# Edits to an antibody Fv directed at a bacterial DUF4258 domain-containing protein

Target, a bacterial DUF4258 domain-containing protein or one domain of it: MDYRLTRHAIEGLGERSIPLQLVEMVLADPEQQFEEDGLMVYQSRFEGTQGKTYLLRVFVNTAVSPARVVTVYRTSKLNKYWR

Starting Fv: VH: QVQLQESGPGLVKPSETLSLTCTVSGGSISSRYEYWGWIRQPPGKGLEWIGSILNAGSTTYNPSLKSRVTISVDTSKNQFSLKMNSMTAADTAVYYCARDLRYVYDLDGRPIKNVEDYWGQGTLVTVSS VL: QSALTQPPSVSGAPGQRVAISCTGSSADDDDVYTVHWYQQLPRTAPKLLIYGNDNRPSGVPDRFSGSQSGTSASLVITGLQPEDEADYFCQSYNISVRDVVFGTGTKVTVL

The predicted pose of the binder on its target:
């Protein structure tokens, strides 16, 4: 998928200490993808350095070209967001 | 100690395809978080980024070269490769493989201390009849 | 894709301060980028000197420092030494579009 990151998404990566590499990996090969509130959500699980599992959720506006990564966050609440 | 070494022909005829391989030793190319890239330097001139690959298969290319460049990885051989079509005299340069530094954070999102870059020693590719 | 502009050369006597500018064209207000600096000795591969605008790798002397302001970045060498005579390149990584541009290079001469 051809995409670029918005300034808001990049600022969010810094604020949430999310490696850009993880975002690129999720968008290349997501474990799950589905539509939520007019955006596509691409998400995958990953393991942090302390062995804890997180869900990385990547929100993309696919209605434009190139697609725009709008928001990224990670969460330990897998039960809430894993489909 | 991680080391990178370029291999491939030193002479390519005009219009032919350049094929170079970078072998990584003393470390693993299987890391999910490192970018591996190709950079070139025409004699007496500056550096030009060709493209990079993340081991998960995500590639990015210099827009001016994108139409004729392919970068691939072979994790079983601990290698990554460059193919560049339609070579001309303007493509004569030293070609480097390198670990491409973009954004160096660990899995918990902290800046990696003691960042090290890795470059091959470079290989001269001459395009001539 | 345009190269970043650097002065072709700078010079200084041992112990002096030199600064190398690295200037990109302003493209998009939304773009976010970072700058790295490399030192290249004759007939050798480039070596990382500064990453992420202002961080020094282990083993790089503290007389090397980097900064970024607006569309410009700067490498400063204080206490210039004869072994600092080399070519210096900036490199920007545009996070927004995921693309890499090198500067035109600066030759530092120690007088």
């Amino acid at each position: 998928m051809d995409y670029r990151l918005t300034r808001h998404a990049i600022e969010g990566l810094g604020e949430r200490s999310i490696p850009l590499q993880l975002v690129e990996m999720v968008l290349a090969d997501p474990e799950q993808q589905f539509e939520e509130d007019g955006l596509m959500v691409y998400q995958s699980r990953f393991e942090g350095t302390q062995g804890k599992t997180y869900l990385l959720r990547v929100f993309v506006n696919t209605a434009v070209s190139p697609a725009r990564v709008v928001t990224v966050y990670r969460t330990s609440k897998l039960n809430k967001y894993w489909r | 100690q991680v080391q990178l070494q370029e291999s491939g022909p030193g002479l390519v005829k005009p219009s032919e395809t350049l094929s170079l391989t970078c072998t990584v030793s003393g470390g693993s190319i299987s890391s999910r978080y490192e970018y591996w890239g190709w950079i070139r330097q025409p004699p007496g001139k500056g550096l030009e980024w060709i493209g990079s690959i993340l081991n998960a298969g995500s590639t990015t290319y210099n827009p001016s070269l994108k139409s004729r460049v392919t970068i691939s990885v072979d994790t079983s051989k601990n290698q990554f490769s460059l193919k560049m079509n339609s070579m001309t005299a303007a493509d004569t340069a030293v070609y480097y493989c390198a670990r491409d530094l973009r954004y160096v954070y660990d899995l918990d999102g902290r800046p990696i201390k003691n960042v090290e870059d890795y470059w091959g020693q470079g290989t001269l590719v001459t395009v001539s009849s | 894709q345009s190269a970043l502009t650097q002065p072709p050369s700078v010079s200084g006597a041992p112990g002096q301060r030199v600064a190398i500018s690295c200037t990109g064209s302003s493209a998009d207000d939304d773009d976010v980028y970072t700058v790295h600096w490399y030192q290249q000795l004759p007939r050798t591969a480039p070596k990382l000197l500064i990453y992420g605008n202002d961080n020094r790798p282990s083993g790089v002397p503290d007389r090397f420092s980097g900064s970024q302001s607006g569309t410009s970045a700067s490498l400063v060498i204080t206490g210039l030494q004869p072994e600092d005579e080399a070519d210096y390149f900036c490199q920007s990584y545009n996070i927004s579009v995921r693309d890499v541009v090198f500067g035109t290079g600066t030759k530092v001469t120690v007088l």

The site takes in the target's N-terminal strand (Tyr3 to Leu5), the helical residues Arg7 and Ile10, a helix presenting Leu20, Gln21, Glu24 and Met25, and a loop carrying Thr49. The light chain (LC) mainly faces the N-terminal region, and the heavy chain (HC) covers most of the rest.

Binder residues carry the prefix HC or LC, and all others belong to the target. Numbering runs sequentially along each chain and follows no antibody scheme. Each trial is compared with the baseline, the best design up to that point. All structures and outcomes come from computation, and none from experiment.

## CDR-L3 and the target's N-terminal strand

With LC V97L, the predicted affinity for the target falls sharply. LC Val97 only grazes Arg4, yet the leucine variant cannot be placed reliably on the target. The longer side chain may disturb the loop, but the contacts do not explain the loss. The edit is dropped.

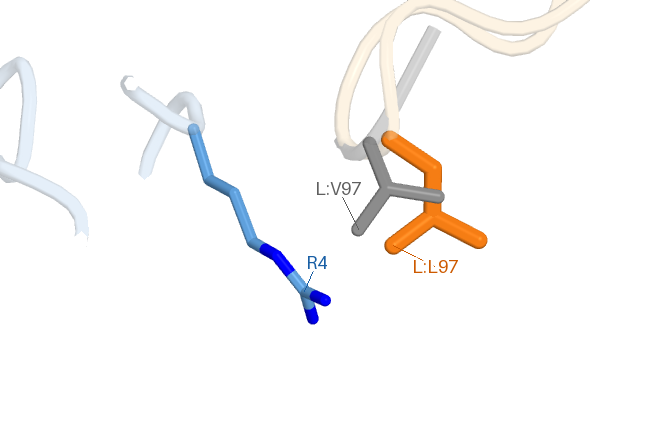
LC V97L beside Arg4, with the old side chain in gray, the new one in orange and the target in blue. In every panel, a dashed line is a polar contact in that particular model; a bond that most other predictions lack is treated as absent in the text.

If the binder undergoes LC N94D + I95G, the complex is predicted to form far less readily. LC Asn94 has no stable partner, whereas LC Ile95 rests against Ile10, and the variant has no dependable binding geometry. Glycine removes hydrophobic surface and may loosen the loop, although its effect cannot be separated from that of the aspartate. Neither edit is kept.

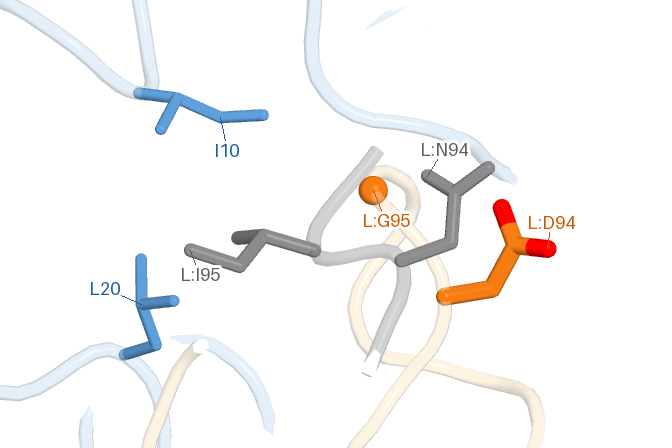
LC N94D + I95G, shown with Ile10 and Leu20.

For LC S96V, modelled binding deteriorates relative to the baseline. LC Ser96 forms a main-chain hydrogen bond with the backbone of Leu5. Valine gives this up and leans on Ile10, while the salt bridge from LC Asp31 to Arg4 disappears. A branched side chain may fit poorly against the strand. The starting design remains the baseline.

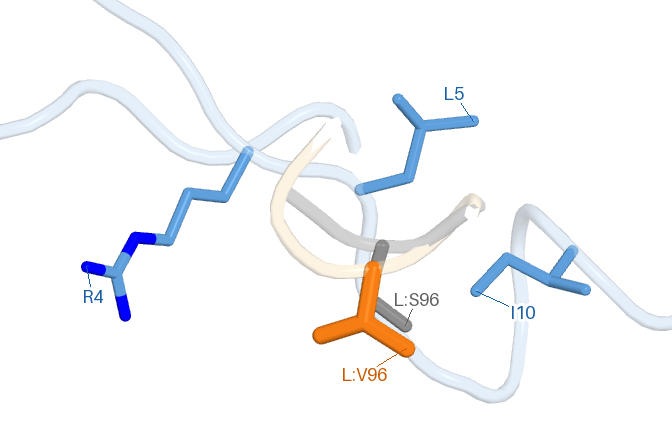
LC S96V near Arg4, Leu5 and Ile10.

## Tyrosines of CDR-H3 and CDR-H1

Following HC Y105I, predicted binding is enhanced. The tyrosine lies against Pro19, whereas isoleucine only brushes Ser17 and Pro19, and HC Leu107 gains contact with Leu22. Since direct contact at the edited position shrinks, the benefit may come from the way CDR-H3 settles around a smaller side chain. The edit enters the baseline.

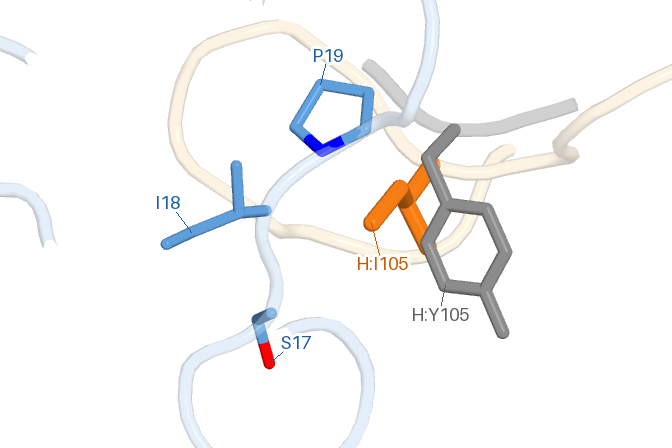
HC Y105I alongside Ser17, Ile18 and Pro19.

When it comes to HC Y33S, computed binding stays about where it was. HC Tyr33 covers Gln21, Leu22 and Met25 and hydrogen-bonds to Gln21 through its backbone. Serine scarcely reaches Gln21, and HC Asp108 loses its hydrogen bonds to Thr49. The contacts do not explain why these losses cost so little. The baseline keeps tyrosine.

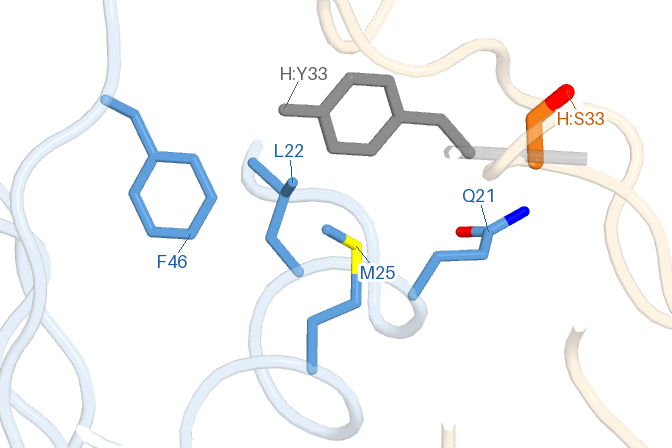
HC Y33S with Gln21, Leu22, Met25 and Phe46.

## The surroundings of target Arg7 and Tyr3

With LC S96R, the predicted affinity falls steeply. The main-chain bond to Leu5 survives and the arginine meets Ile10, but its positive charge lies close to Arg7. Repulsion may add to a problem of size, which would also account for the valine result. Serine is retained.

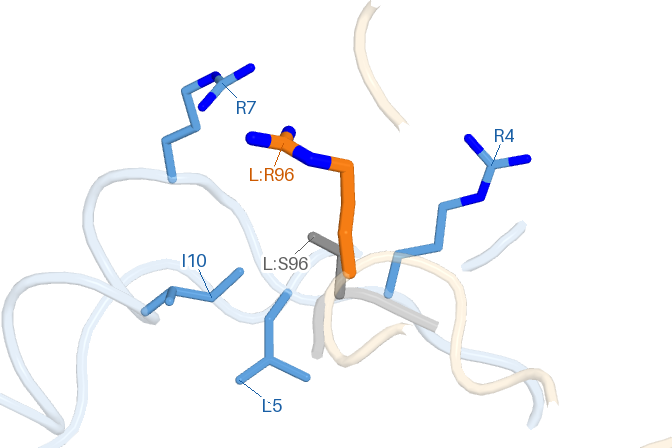
LC S96R among Arg4, Leu5, Arg7 and Ile10.

If the binder takes on HC D106N + LC D30R, the complex is expected to form much less readily. HC Asp106 contacts Thr49, while the asparagine merely skims Pro19. LC Asp30 sits against Thr6 and Arg7 and hydrogen-bonds to the Arg7 backbone, whereas its replacement brings a like charge next to Arg7. The charge reversal is a plausible cause, though it is not tested alone. Both edits are discarded.

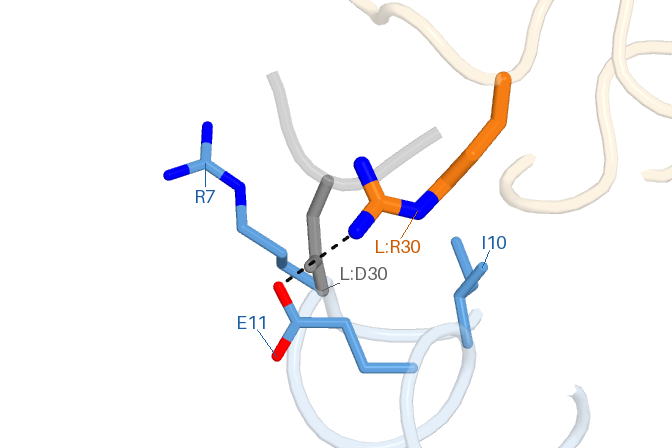
LC D30R with Arg7, Ile10 and Glu11, the old binder superposed on the new pose.

For LC Y93H + R98Y, predicted binding deteriorates greatly. LC Tyr93 lies on Leu20, and histidine finds no lasting contact. LC Arg98 hydrogen-bonds to Tyr3 and forms a salt bridge with Glu24, whereas tyrosine makes only glancing contact with Glu24. HC Arg102 pairs with that glutamate instead, apparently without making up the loss. Either edit could be responsible, and neither is carried forward.

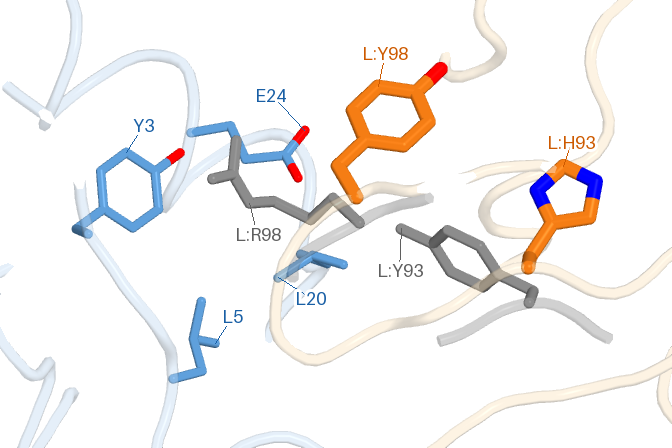
LC Y93H + R98Y, shown with Tyr3, Leu5, Leu20 and Glu24.

## The target helix from Gln21 to Ala28

Following HC L54D, modelled binding is strongly reduced. HC Leu54 nestles against Gln21, and the variant yields no trustworthy arrangement of the complex. A carboxylate is costly to bury and could be repelled by nearby Glu24, although no contacts are available to confirm this. Leucine stays.

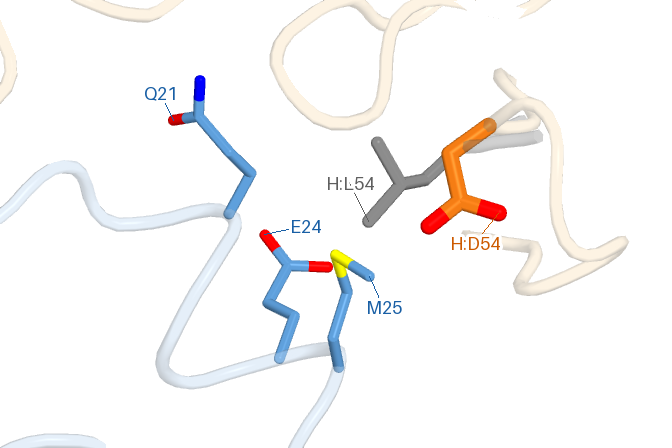
HC L54D near Gln21, Glu24 and Met25, the variant superposed on the earlier design's pose.

As for HC S58I, predicted binding gets better. The serine hydrogen-bonds to Glu24, whereas isoleucine lies across Met25 and Ala28. These residues form a nonpolar patch on neighbouring turns of the helix, and covering it appears to be worth more than the polar contact given up. The edit joins HC Y105I in the baseline.

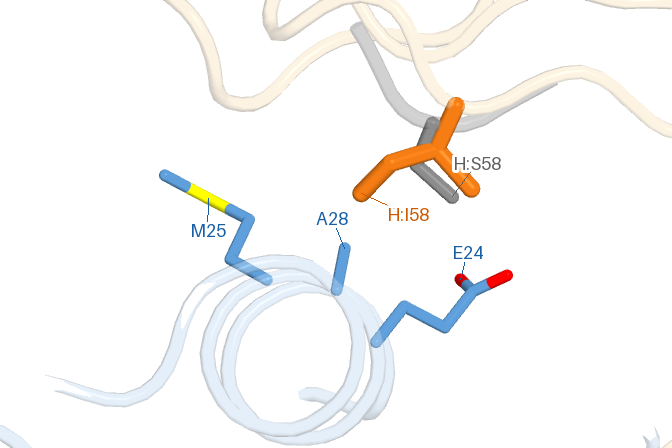
HC S58I beside Glu24, Met25 and Ala28.

With HC G57R + LC Y33F, the computed affinity rises. Neither original residue has a persistent target contact. The new HC Arg57 just reaches Asp29, and LC Phe33 remains unengaged, while LC Asp28 and LC Asp30 gain salt bridges to Arg68. Attraction to target Asp29 or a shift in CDR-L1 may contribute, but neither edit can be credited alone. Both are carried forward.

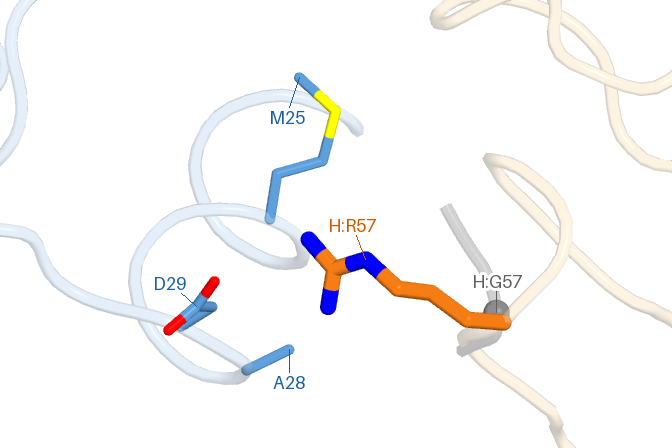
HC G57R with Met25, Ala28 and Asp29 of the target.

If the binder undergoes HC Y35F, the complex is predicted to form far less readily. Phenylalanine preserves the ring's contacts with Gln21 and Glu24 but lacks the hydroxyl that hydrogen-bonds to Glu24. The backbone bond from HC Tyr33 to Gln21 is also lost. Because only the hydroxyl is removed, its bond probably helps to position the heavy chain on the helix. Tyrosine is retained.

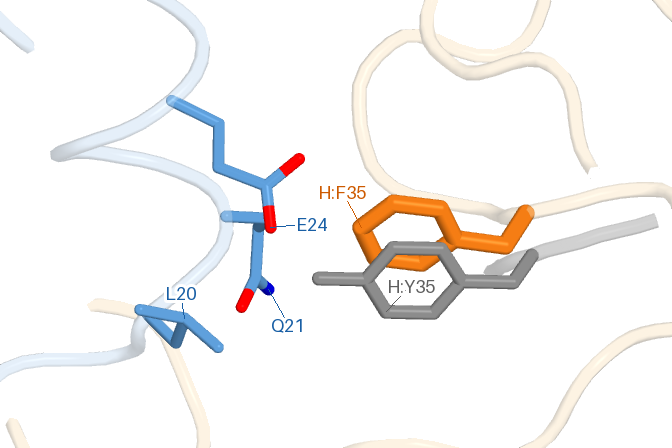
HC Y35F next to Leu20, Gln21 and Glu24.

## The loops flanking the helix

For LC D31G, modelled binding deteriorates severely against the baseline. LC Asp31 forms a salt bridge with Arg4 and a backbone hydrogen bond to Arg7, and glycine holds neither. LC Asp28 also loses its bridges to Arg4 and Arg68. The lost charge and added flexibility may unsettle this acidic loop as a whole. The edit is dropped.

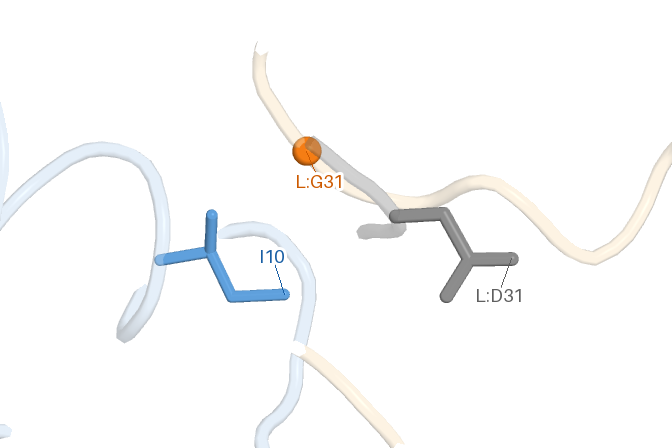
LC D31G with Ile10, the old binder overlaid on the new pose.

Following HC L107M, predicted binding is essentially unaltered. In the baseline, the leucine lies at the fringe of Leu22, Glu47, Thr49 and Arg74, whereas methionine settles against Leu22. This peripheral position seems to accept either hydrophobic side chain, and the baseline keeps leucine.

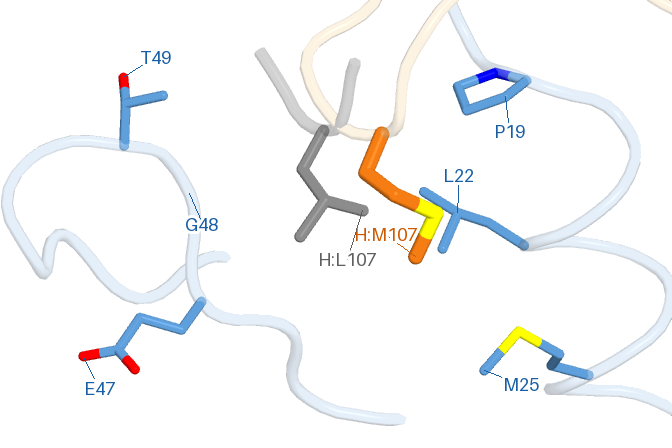
HC L107M among Pro19, Leu22, Met25, Glu47, Gly48 and Thr49.

When it comes to LC S96N, computed binding gets much worse. Serine here engages the Leu5 backbone through both its main chain and its hydroxyl. Asparagine lies against Arg4 and Leu5 and keeps a side-chain bond, but the main-chain pairing is lost, as is the bridge from LC Asp31 to Arg4. Polarity alone appears insufficient, and the edit is not adopted.

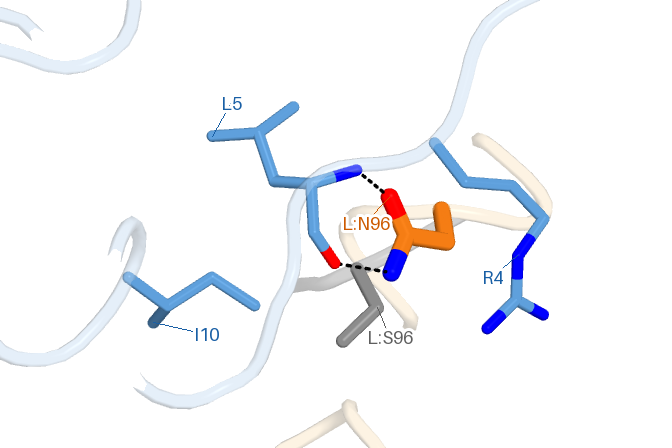
LC S96N beside Arg4, Leu5 and Ile10.

With HC R32L + I58D, the predicted affinity falls markedly. HC Leu32 contacts Met25 as the arginine does, while HC Asp58 keeps Ala28 but lets go of Met25. An acid on this nonpolar patch, close to Glu24, is probably unfavorable, in line with the gain from isoleucine. HC R32L may also contribute, and both edits are set aside.

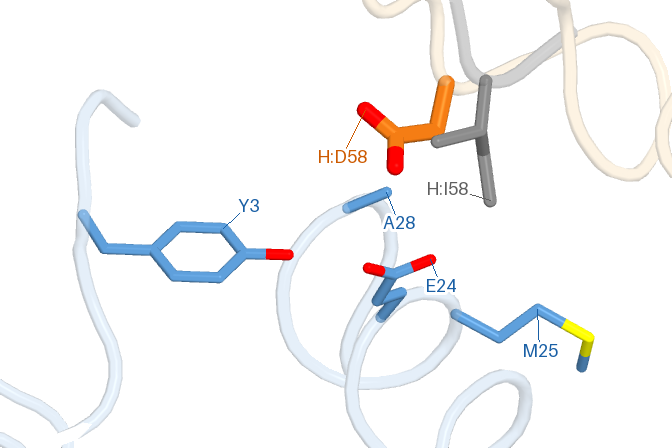
HC I58D with Tyr3, Glu24, Met25 and Ala28.

If the binder receives LC V32L + S96D, the complex is expected to form much less readily. LC Val32 fits against Arg7 and Ile10, whereas leucine has no consistent partner. LC Asp96 touches Arg4 but lacks serine's hydrogen bonds to Leu5, and it forms no salt bridge despite the complementary charge. The loss cannot be divided between the edits, and neither is kept.

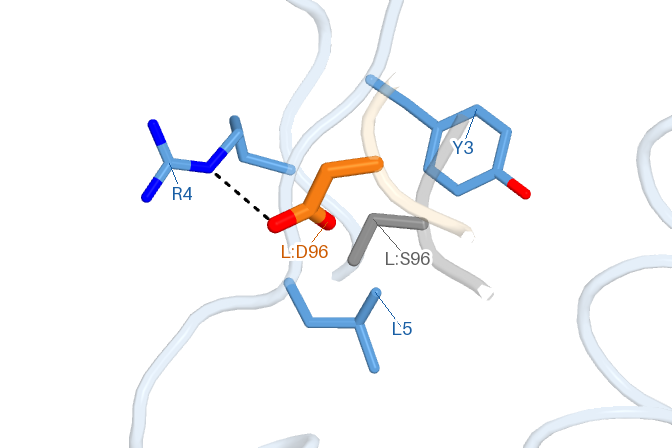
LC S96D with Tyr3, Arg4 and Leu5, the old binder superposed on the new pose.

For LC S96W, predicted binding deteriorates sharply. Tryptophan spreads over Arg4 and Leu5 without serine's hydrogen bonds, and LC Asp28 parts from Arg4. As with the other replacements, a larger side chain seems to spoil the close fit to the strand. The baseline is unchanged.

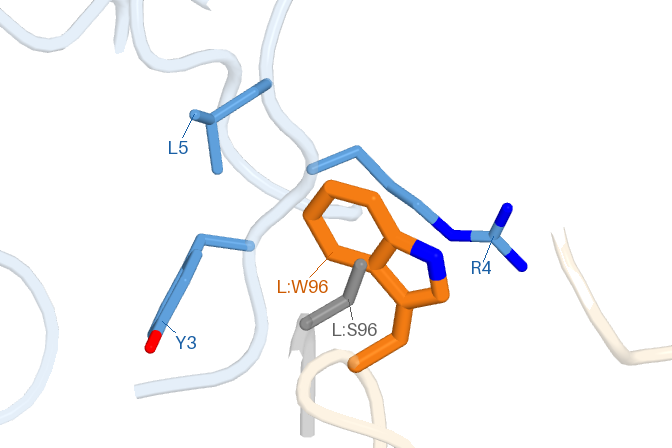
LC S96W near Tyr3, Arg4 and Leu5, the old binder overlaid on the new pose.

## The interface as a whole

The best design carries HC G57R + S58I + Y105I and LC Y33F. It is predicted to bind far better than the starting Fv, and its interface is modelled with confidence.

Final Fv: VH: QVQLQESGPGLVKPSETLSLTCTVSGGSISSRYEYWGWIRQPPGKGLEWIGSILNARITTYNPSLKSRVTISVDTSKNQFSLKMNSMTAADTAVYYCARDLRYVIDLDGRPIKNVEDYWGQGTLVTVSS VL: QSALTQPPSVSGAPGQRVAISCTGSSADDDDVFTVHWYQQLPRTAPKLLIYGNDNRPSGVPDRFSGSQSGTSASLVITGLQPEDEADYFCQSYNISVRDVVFGTGTKVTVL

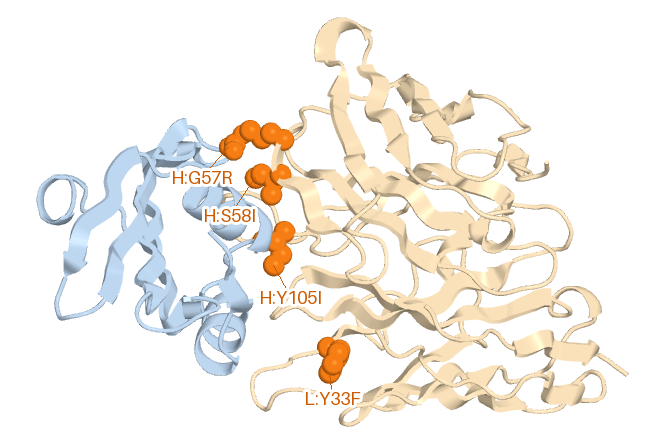
The whole final complex, with the target in pale blue, the binder in pale orange and side chains that differ from the start as orange spheres.

At the target's N-terminal region, the predictions favor an acidic CDR-L1, with LC Asp28 to LC Asp31 facing Arg4, Arg7 and Arg68. They favor the small LC Ser96, hydrogen-bonded to the Leu5 backbone, over every replacement tried, and LC Val97 over leucine. LC Val32 and LC Ile95 on Ile10, LC Tyr93 on Leu20, and LC Arg98 at Tyr3 and Glu24 also appear worth keeping, though that evidence comes from paired edits.

Along the helix, the predictions favor the hydroxyl of HC Tyr35 at Glu24 and aliphatic side chains nearby, with HC Leu54 against Gln21 and Glu24 and HC Ile58 over Met25 and Ala28. HC Ile105 is preferred to tyrosine, and HC Arg57 with LC Phe33 is favored as a pair. HC Tyr33 and HC Leu107 each tolerate the replacement tried.

The changes to avoid, on the same computed evidence, are positive charge beside Arg7, acidic CDR-H2 residues against the helix, glycine in place of contacting light-chain residues, and added bulk where CDR-L3 meets the strand.